The target is the ribonuclease VapC.

Target sequence: MRAFLDSNILAYAFGIDPRSATAFKLVEDGGVISTQSLNELANVPRRKHRLAWDDVRRAVRDVIVRCPAIITLTVDLHHLGLRLADRYTLSVYDGMIAAAAVIGGCDTLYSEDMHHGLVIDGRVRILDPFAPV

Starting binder sequence: MEKIIEFEGTASAKISEGPFGFLAKLENNKLIDYDGKEYKITEAKLIKKMEDGFYLFKVKLEGKDKEYYILVRVKDDFKFKEVQ

A model of the two together, with the target as the first chain:
Amino acid sequence: MRAFLDSNILAYAFGIDPRSATAFKLVEDGGVISTQSLNELANVPRRKHRLAWDDVRRAVRDVIVRCPAIITLTVDLHHLGLRLADRYTLSVYDGMIAAAAVIGGCDTLYSEDMHHGLVIDGRVRILDPFAPV
Amino acid sequence: MEKIIEFEGTASAKISEGPFGFLAKLENNKLIDYDGKEYKITEAKLIKKMEDGFYLFKVKLEGKDKEYYILVRVKDDFKFKEVQ
């Protein structure tokens, strides 16, 4: 139905990592993301690789073109995120990701770093798209 | 030097020359980015067939001195063949 893409998925889509093909497919098929996903996509290449701002902006624009369903972080989302973090023993940031996926009406949350197979509120299944089948 | 591969049809592609790249449409031997800027492919070499219908090529672009990697997702009307 609908899949939420964690920011690491977005970063892999633009790299030359072996995971790039899987990540590119997920981005090309269009998923739900949040404004925090875009922030994280922009931050890592600036901080770690010192990419030119034009390259960062192009990557962000390309993601927006492919993933136009973008969840804005609101205070209500933040409250839900803290409740999910408490309930499922997530970090604060993972709680916000899970909350965005729930609010976005997703049935799947693709993330390499979260607990593969965990189901949030009986609705959102967390999957590592790179895990062996 | 002879061209090794020619492309026919359309596909989705990701172009990389460093830690980040960009997305484009591949139409025949031309990449078209999301701003509509066109990059003509003058040489192409297949590096690797990947899972799920993906192919990795190394290419040269007209007016550019360096080589680029493109990751292509094959679709129904896209083909490539060796030319010698």
């Amino acid at each position: 139905m609908r899949a939420f893409l964690d920011s690491n998925i977005l970063a892999y889509a633009f790299g030359i990592d072996p995971r790039s093909a899987t990540a590119f497919k997920l981005v090309e098929d269009g998923g739900v993301i949040s404004t925090q996903s875009l922030n994280e996509l922009a931050n890592v290449p600036r901080r770690k690789h010192r990419l030119a701002w034009d390259d960062v902006r192009r990557a962000v624009r390309d993601v927006i073109v492919r993933c136009p369903a973008i969840i804005t972080l609101t205070v209500d989302l933040h409250h839900l995120g803290l409740r999910l973090a408490d309930r499922y023993t997530l970090s604060v940031y993972d709680g916000m990701i899970a909350a965005a996926a729930v609010i976005g009406g997703c049935d799947t949350l693709y993330s390499e770093d979260m607990h593969h197979g965990l189901v949030i509120d009986g609705r959102v299944r967390i999957l590592d798209p790179f895990a062996p089948v | 030097m002879e061209k090794i591969i020619e492309f026919e049809g359309t596909a989705s592609a990701k172009i990389s020359e460093g830690p980040f790249g960009f997305l484009a449409k591949l139409e025949n031997n031309k990449l078209i980015d999301y701003d509509g800027k066109e990059y003509k492919i003058t040489e192409a070499k297949l590096i690797k067939k990947m899972e799920d219908g993906f192919y990795l090529f190394k290419v040269k672009l007209e007016g550019k001195d360096k080589e680029y990697y493109i990751l292509v997702r094959v679709k129904d009307d896209f083909k490539f063949k060796e030319v010698q």

The structures and binding effects described here, however plausible, are computed rather than measured.

What happens when the binder changes from G to M at position 21 and F to E at position 22?

Prediction: Predicted affinity is far lower than for the starting design, our initial reference. Binder G21 forms a backbone hydrogen bond with target F14, and binder F22 rests against target R58. The mutant cannot be placed reliably. Methionine may crowd the close backbone approach, but the two mutations' effects cannot be separated.

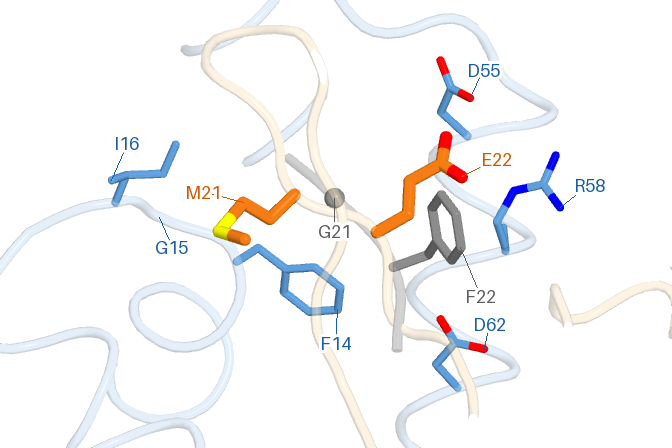
G to M at position 21 and F to E at position 22, with old side chains gray, new ones orange and target residues, including F14 and R58, blue. These views use one predicted model apiece and draw its polar contacts as dashes; some don't hold up in repeat predictions, and the text doesn't count them.

What does L to K at position 23 do?

Prediction: The modelled interaction gets much weaker. Binder L23 extends from a strand to touch target F14, F24 and D62. The mutant has no dependable pose, but burying a charge beside two aromatic rings is probably costly.

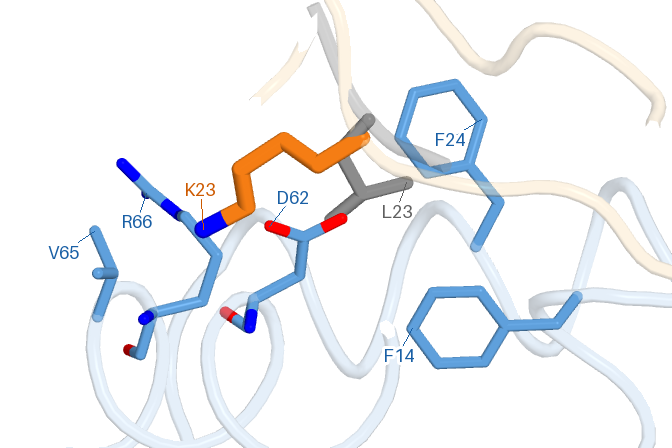
L to K at position 23, overlaid on the reference pose, with target F14, F24 and D62.

How about S to E at position 12 with D to A at position 35?

Prediction: Predicted affinity is lower. In the reference, binder S12 hydrogen bonds to target E28, and binder D35 forms a salt bridge with target R61. The mutant's placement is uncertain. Glutamate could repel E28, and alanine cannot keep the bridge, so either may contribute.

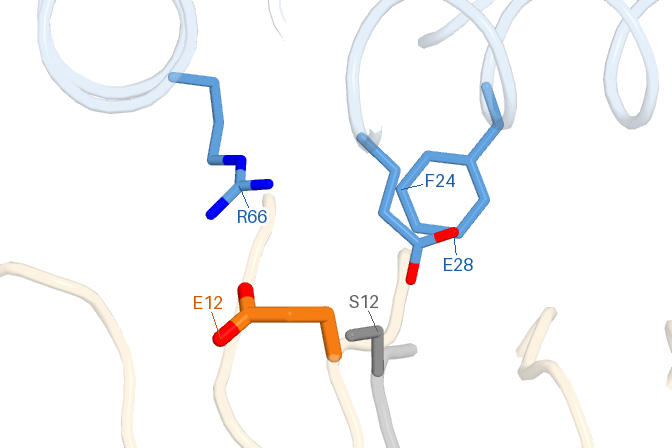
S to E at position 12, with target F24, E28 and R66.

What follows from Y to A at position 34?

Prediction: Predicted affinity is about the same, and the reference stays. In this binder loop, tyrosine lies against target D62, V65 and R66, whereas alanine touches target R61. Elsewhere, binder K14 gains a hydrogen bond to target S20, and binder L71 loses touch with target F24. The ring appears dispensable despite its contacts.

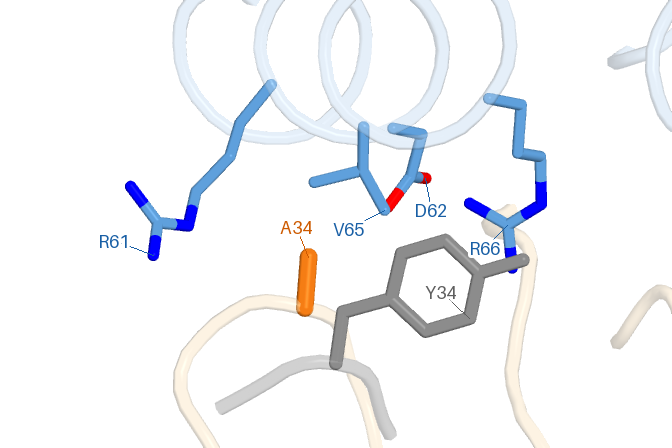
Y to A at position 34, with target R61, D62, V65 and R66.

What if K to M at position 14 accompanies F to V at position 20?

Prediction: The pair makes the modelled interaction far weaker. Binder K14 lies along target F14 and F24 and hydrogen bonds to the backbone of target G15. Binder F20 occupies a hydrophobic pocket formed by target F14, L41, P45, L51 and A59. No reliable pose emerges for the mutant. Valine may be too short for the pocket, though it is not tested alone.

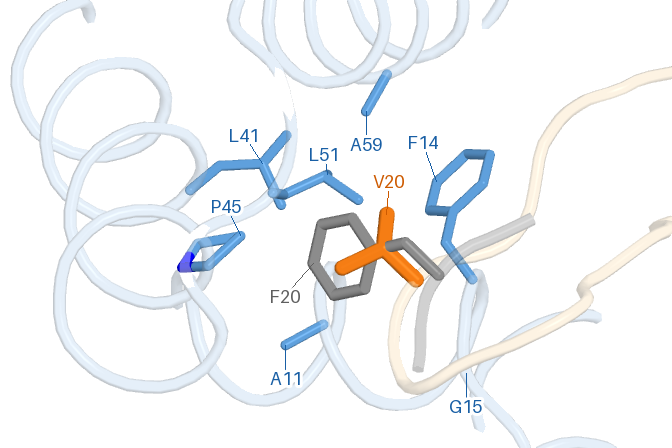
F to V at position 20, with target F14, L41, P45, L51 and A59.

How does Y to F at position 39 fare?

Prediction: This mutant has much lower predicted affinity. Binder Y39, on a strand, only grazes target R58, and the mutation removes just a hydroxyl group, yet the model no longer settles on a pose. The reference's contacts do not explain so large an effect.

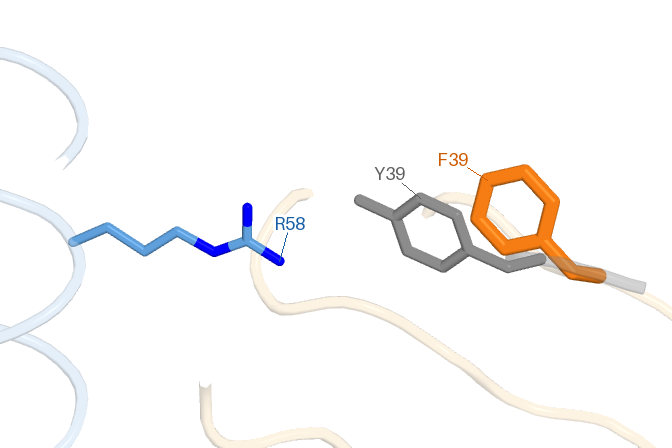
Y to F at position 39, with target R58.

What comes of Y to Q at position 34 plus L to F at position 71?

Prediction: The modelled interaction gets weaker. Binder Y34 contacts target D62, V65 and R66, and binder L71 meets target A21 and F24; the new contacts are uncertain. Since position 34 tolerates alanine, crowding by the larger side chain at 71 is plausible, but glutamine could also be responsible.

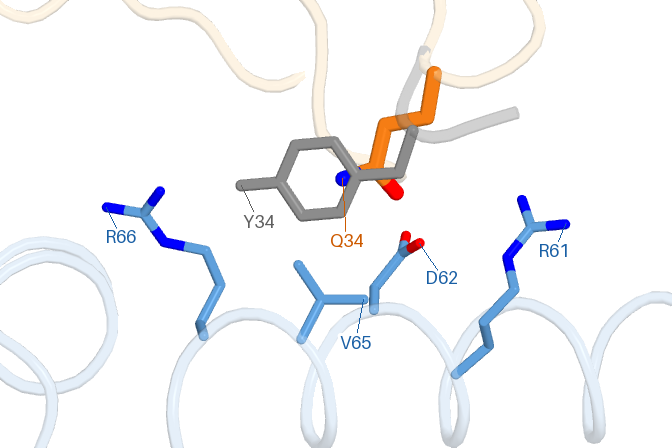
Y to Q at position 34, with target D62, V65 and R66.

What is the effect of R to E at position 73?

Prediction: Predicted affinity is far lower. Binder R73 sits near the like charge of target K25, but forms salt bridges with target E28 and D29. The mutant finds no convincing placement. Reversing the charge probably turns those bridges into repulsion, outweighing any attraction to K25.

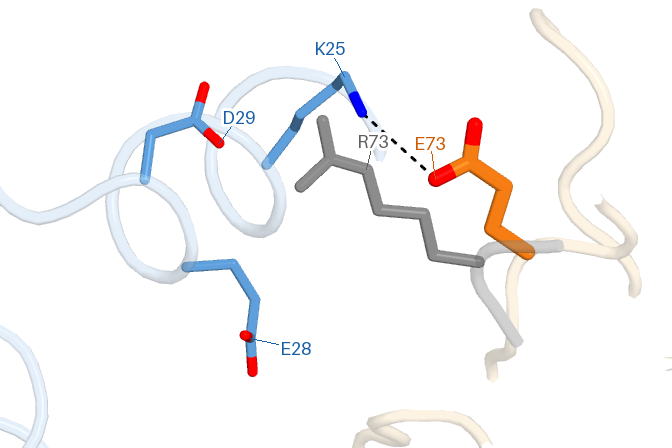
R to E at position 73, with target K25, E28 and D29.

What happens with F to M at position 20?

Prediction: Predicted affinity is higher, and this mutant becomes the reference. Methionine keeps the ring's contacts with target F14, P45, L51 and A59, while losing L41. With no new partner to explain the gain, one inference is that a flexible hydrophobic chain fits the pocket more comfortably.

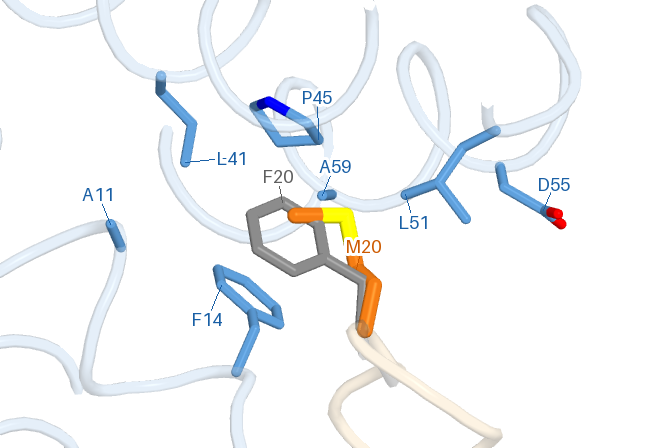
F to M at position 20, with target F14, L41, P45, L51 and A59.

And M to L at position 20?

Prediction: The modelled interaction gets stronger, so leucine is carried forward. It retains methionine's contacts with target F14, P45, L51 and A59 and also reaches V56. Its branched tip may fill the pocket better, with less flexibility to lose on binding.

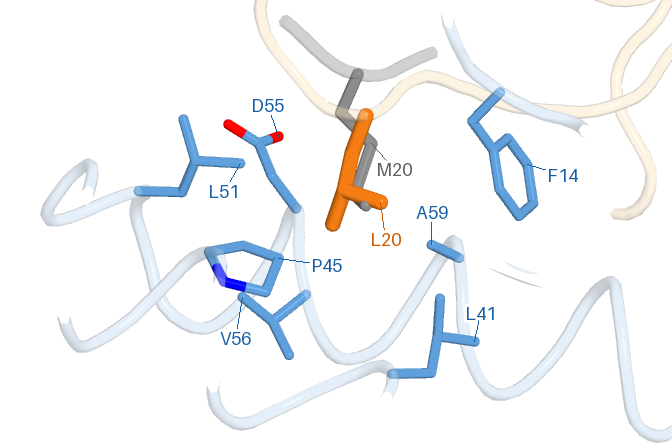
M to L at position 20, with target F14, P45, L51, V56 and A59.

What about L to M at position 23 together with L to F at position 61?

Prediction: Predicted affinity is higher, and both mutations join the reference. Binder M23 keeps leucine's contacts with target F14, F24 and D62, including the backbone hydrogen bond to D62, and extends to V27. Binder position 61 has no lasting target contact with either side chain. Methionine's longer reach is a plausible cause, although an effect of F61 on the binder's fold cannot be excluded.

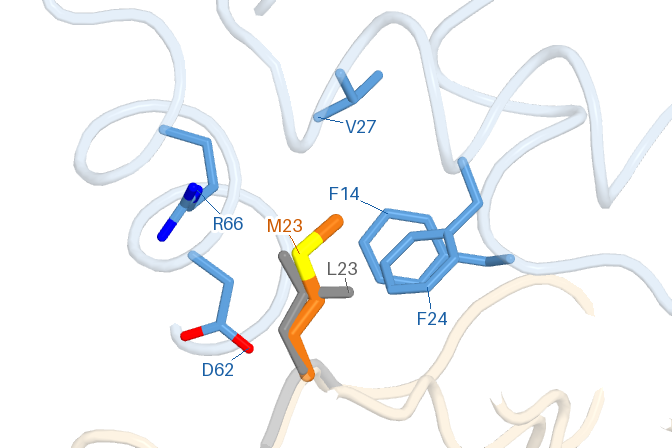
L to M at position 23, with target F14, F24, V27 and D62.

How does the binder respond to K to V at position 14 and K to I at position 25?

Prediction: A stronger modelled interaction makes this mutant the reference. Binder V14 still touches target F14 and F24, but gives up lysine's contact with target A13 and its hydrogen bonds to the backbone of target A13, F14 and G15. Binder position 25 makes no consistent contact before or after, while binder L20 trades target P45 for V44. A compact nonpolar residue may suit the aromatic patch better than a charged one, but neither mutation is tested alone.

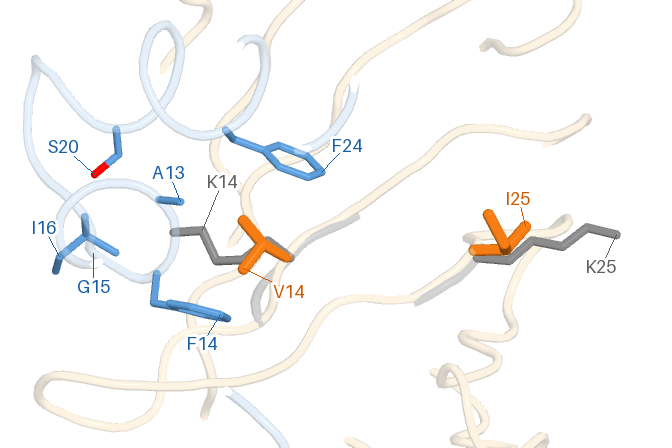
K to V at position 14 and K to I at position 25, with target A13, F14, G15 and F24.

What does E to L at position 17 bring?

Prediction: Predicted affinity is lower. Binder E17 forms a salt bridge with target R58 while lying near the like charge of target D55. Leucine rests against D55 but loses the bridge, and binder R73 now lies close to the positive charge of target K25. The bridge seems worth more than relief from the acidic neighbour.

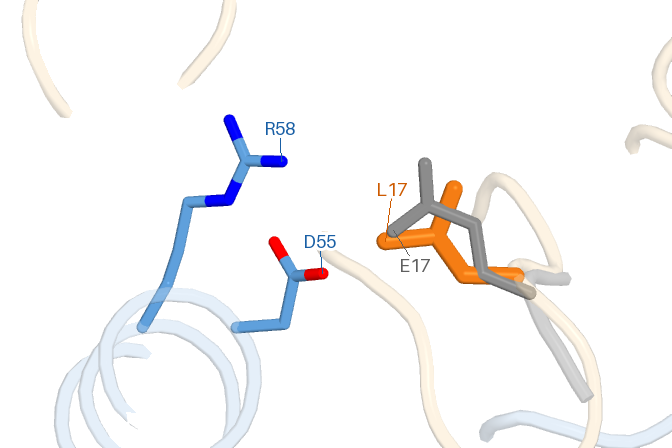
E to L at position 17, with target D55 and R58.

What results from L to K at position 20?

Prediction: The modelled interaction becomes much weaker. Binder L20 nestles among target L41, V44, L51, V56 and A59. Lysine keeps only L51 and forms a salt bridge with target D55. Binder S16 also loses its hydrogen bond to the backbone of target F14, and binder E17 its bridge to target R58. The new charge pair apparently cannot repay the lost hydrophobic packing and the disturbance nearby.

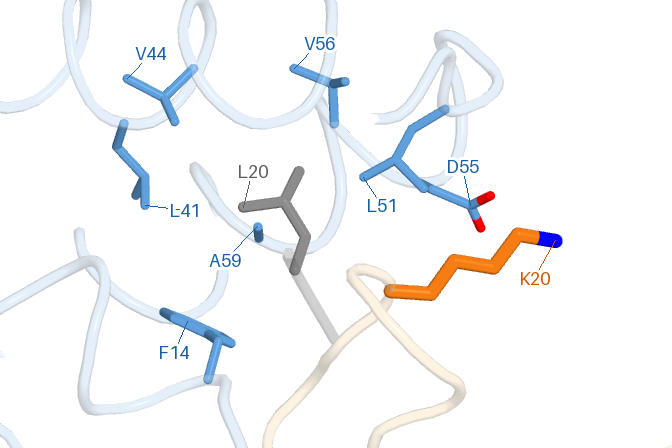
L to K at position 20, with target L41, V44, L51, D55, V56 and A59.

What if L to F at position 20 is paired with F to I at position 54?

Prediction: Predicted affinity is essentially unchanged, and neither mutation is kept. Of leucine's partners, binder F20 retains only target V44 and V56. Binder I54 keeps target A21 but loses K25. Other contacts shift too: binder M50 and E51 now touch target A21, while binder L71 leaves it. Gains may offset losses, so the result does not show that the two residues at position 20 are equivalent.

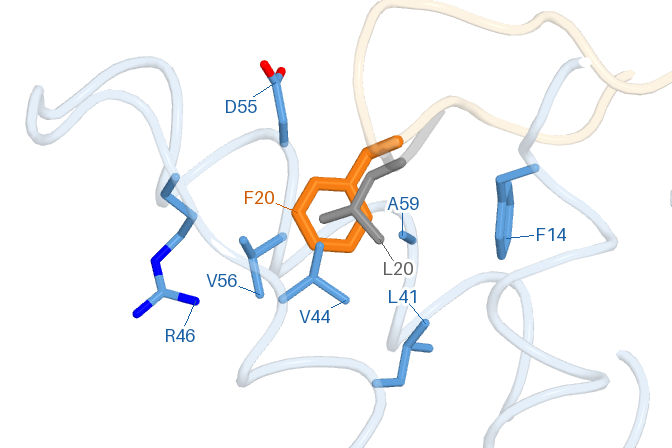
L to F at position 20, with target L41, V44, V56 and A59.

How do F to E at position 22 and Y to Q at position 34 fare together?

Prediction: Predicted affinity is much lower. Binder F22 lies against target R58, and binder Y34 against target D62, V65 and R66; the mutant has no trustworthy pose. Both mutants carrying E22 do poorly, hinting that a possible salt bridge to R58 is no substitute for the ring. However, both carrying Q34 also lose ground, and neither mutation is isolated.

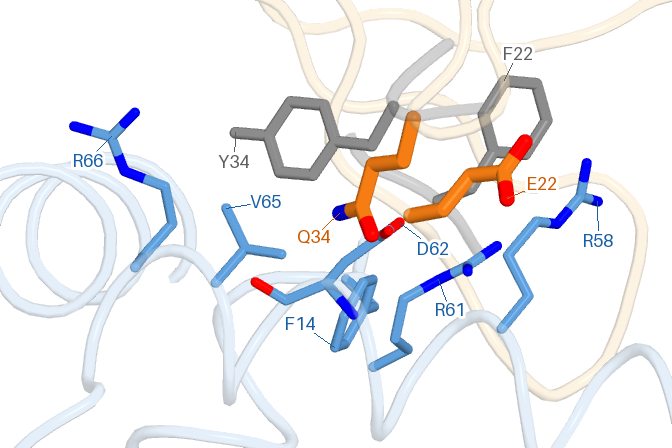
F to E at position 22 and Y to Q at position 34, overlaid on the reference pose, with target R58, D62, V65 and R66.

Which design comes out best overall?

Prediction: It is the reference carrying K to V at position 14, F to L at position 20, L to M at position 23, K to I at position 25 and L to F at position 61. Its predicted affinity is far higher than the starting design's, and its interface is modelled with confidence.

Final binder sequence: MEKIIEFEGTASAVISEGPLGFMAILENNKLIDYDGKEYKITEAKLIKKMEDGFYLFKVKFEGKDKEYYILVRVKDDFKFKEVQ

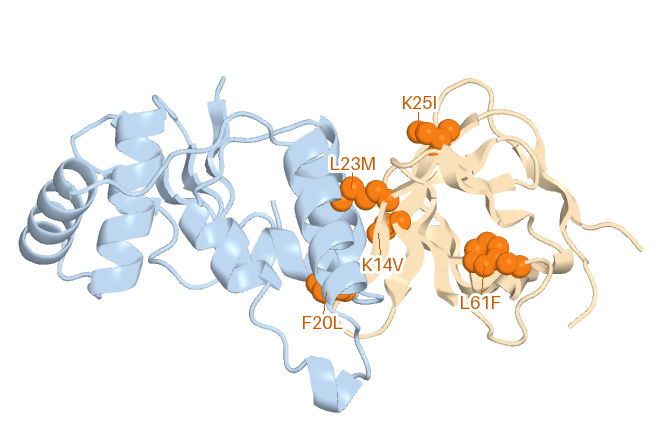
The whole final complex, with the target pale blue, the binder pale orange and side chains that differ from the start as orange spheres.

What does this target want from a binder?

The predictions favor nonpolar side chains at the centre of the interface. Leucine at binder position 20 suits the pocket lined by target L41, V44, L51, V56 and A59. Binder V14 and M23 cover target F14 and F24, with M23 also reaching V27, although each arrives alongside a second mutation that may share the credit.

Around that centre, they favor keeping complementary polar partners: binder R73 with target E28 and D29, binder E17 with target R58 and, less certainly, binder S12 with target E28 and binder D35 with target R61. Binder Y39, which hydrogen bonds to target R58 in the final design, is best retained, as are binder G21, F22 and L71 on the weaker evidence of paired mutations. Position 34 tolerates alanine.

The clearest things to avoid, by these predictions, are lysine at binder position 20 or 23, glutamate at 73 and loss of the hydroxyl at 39.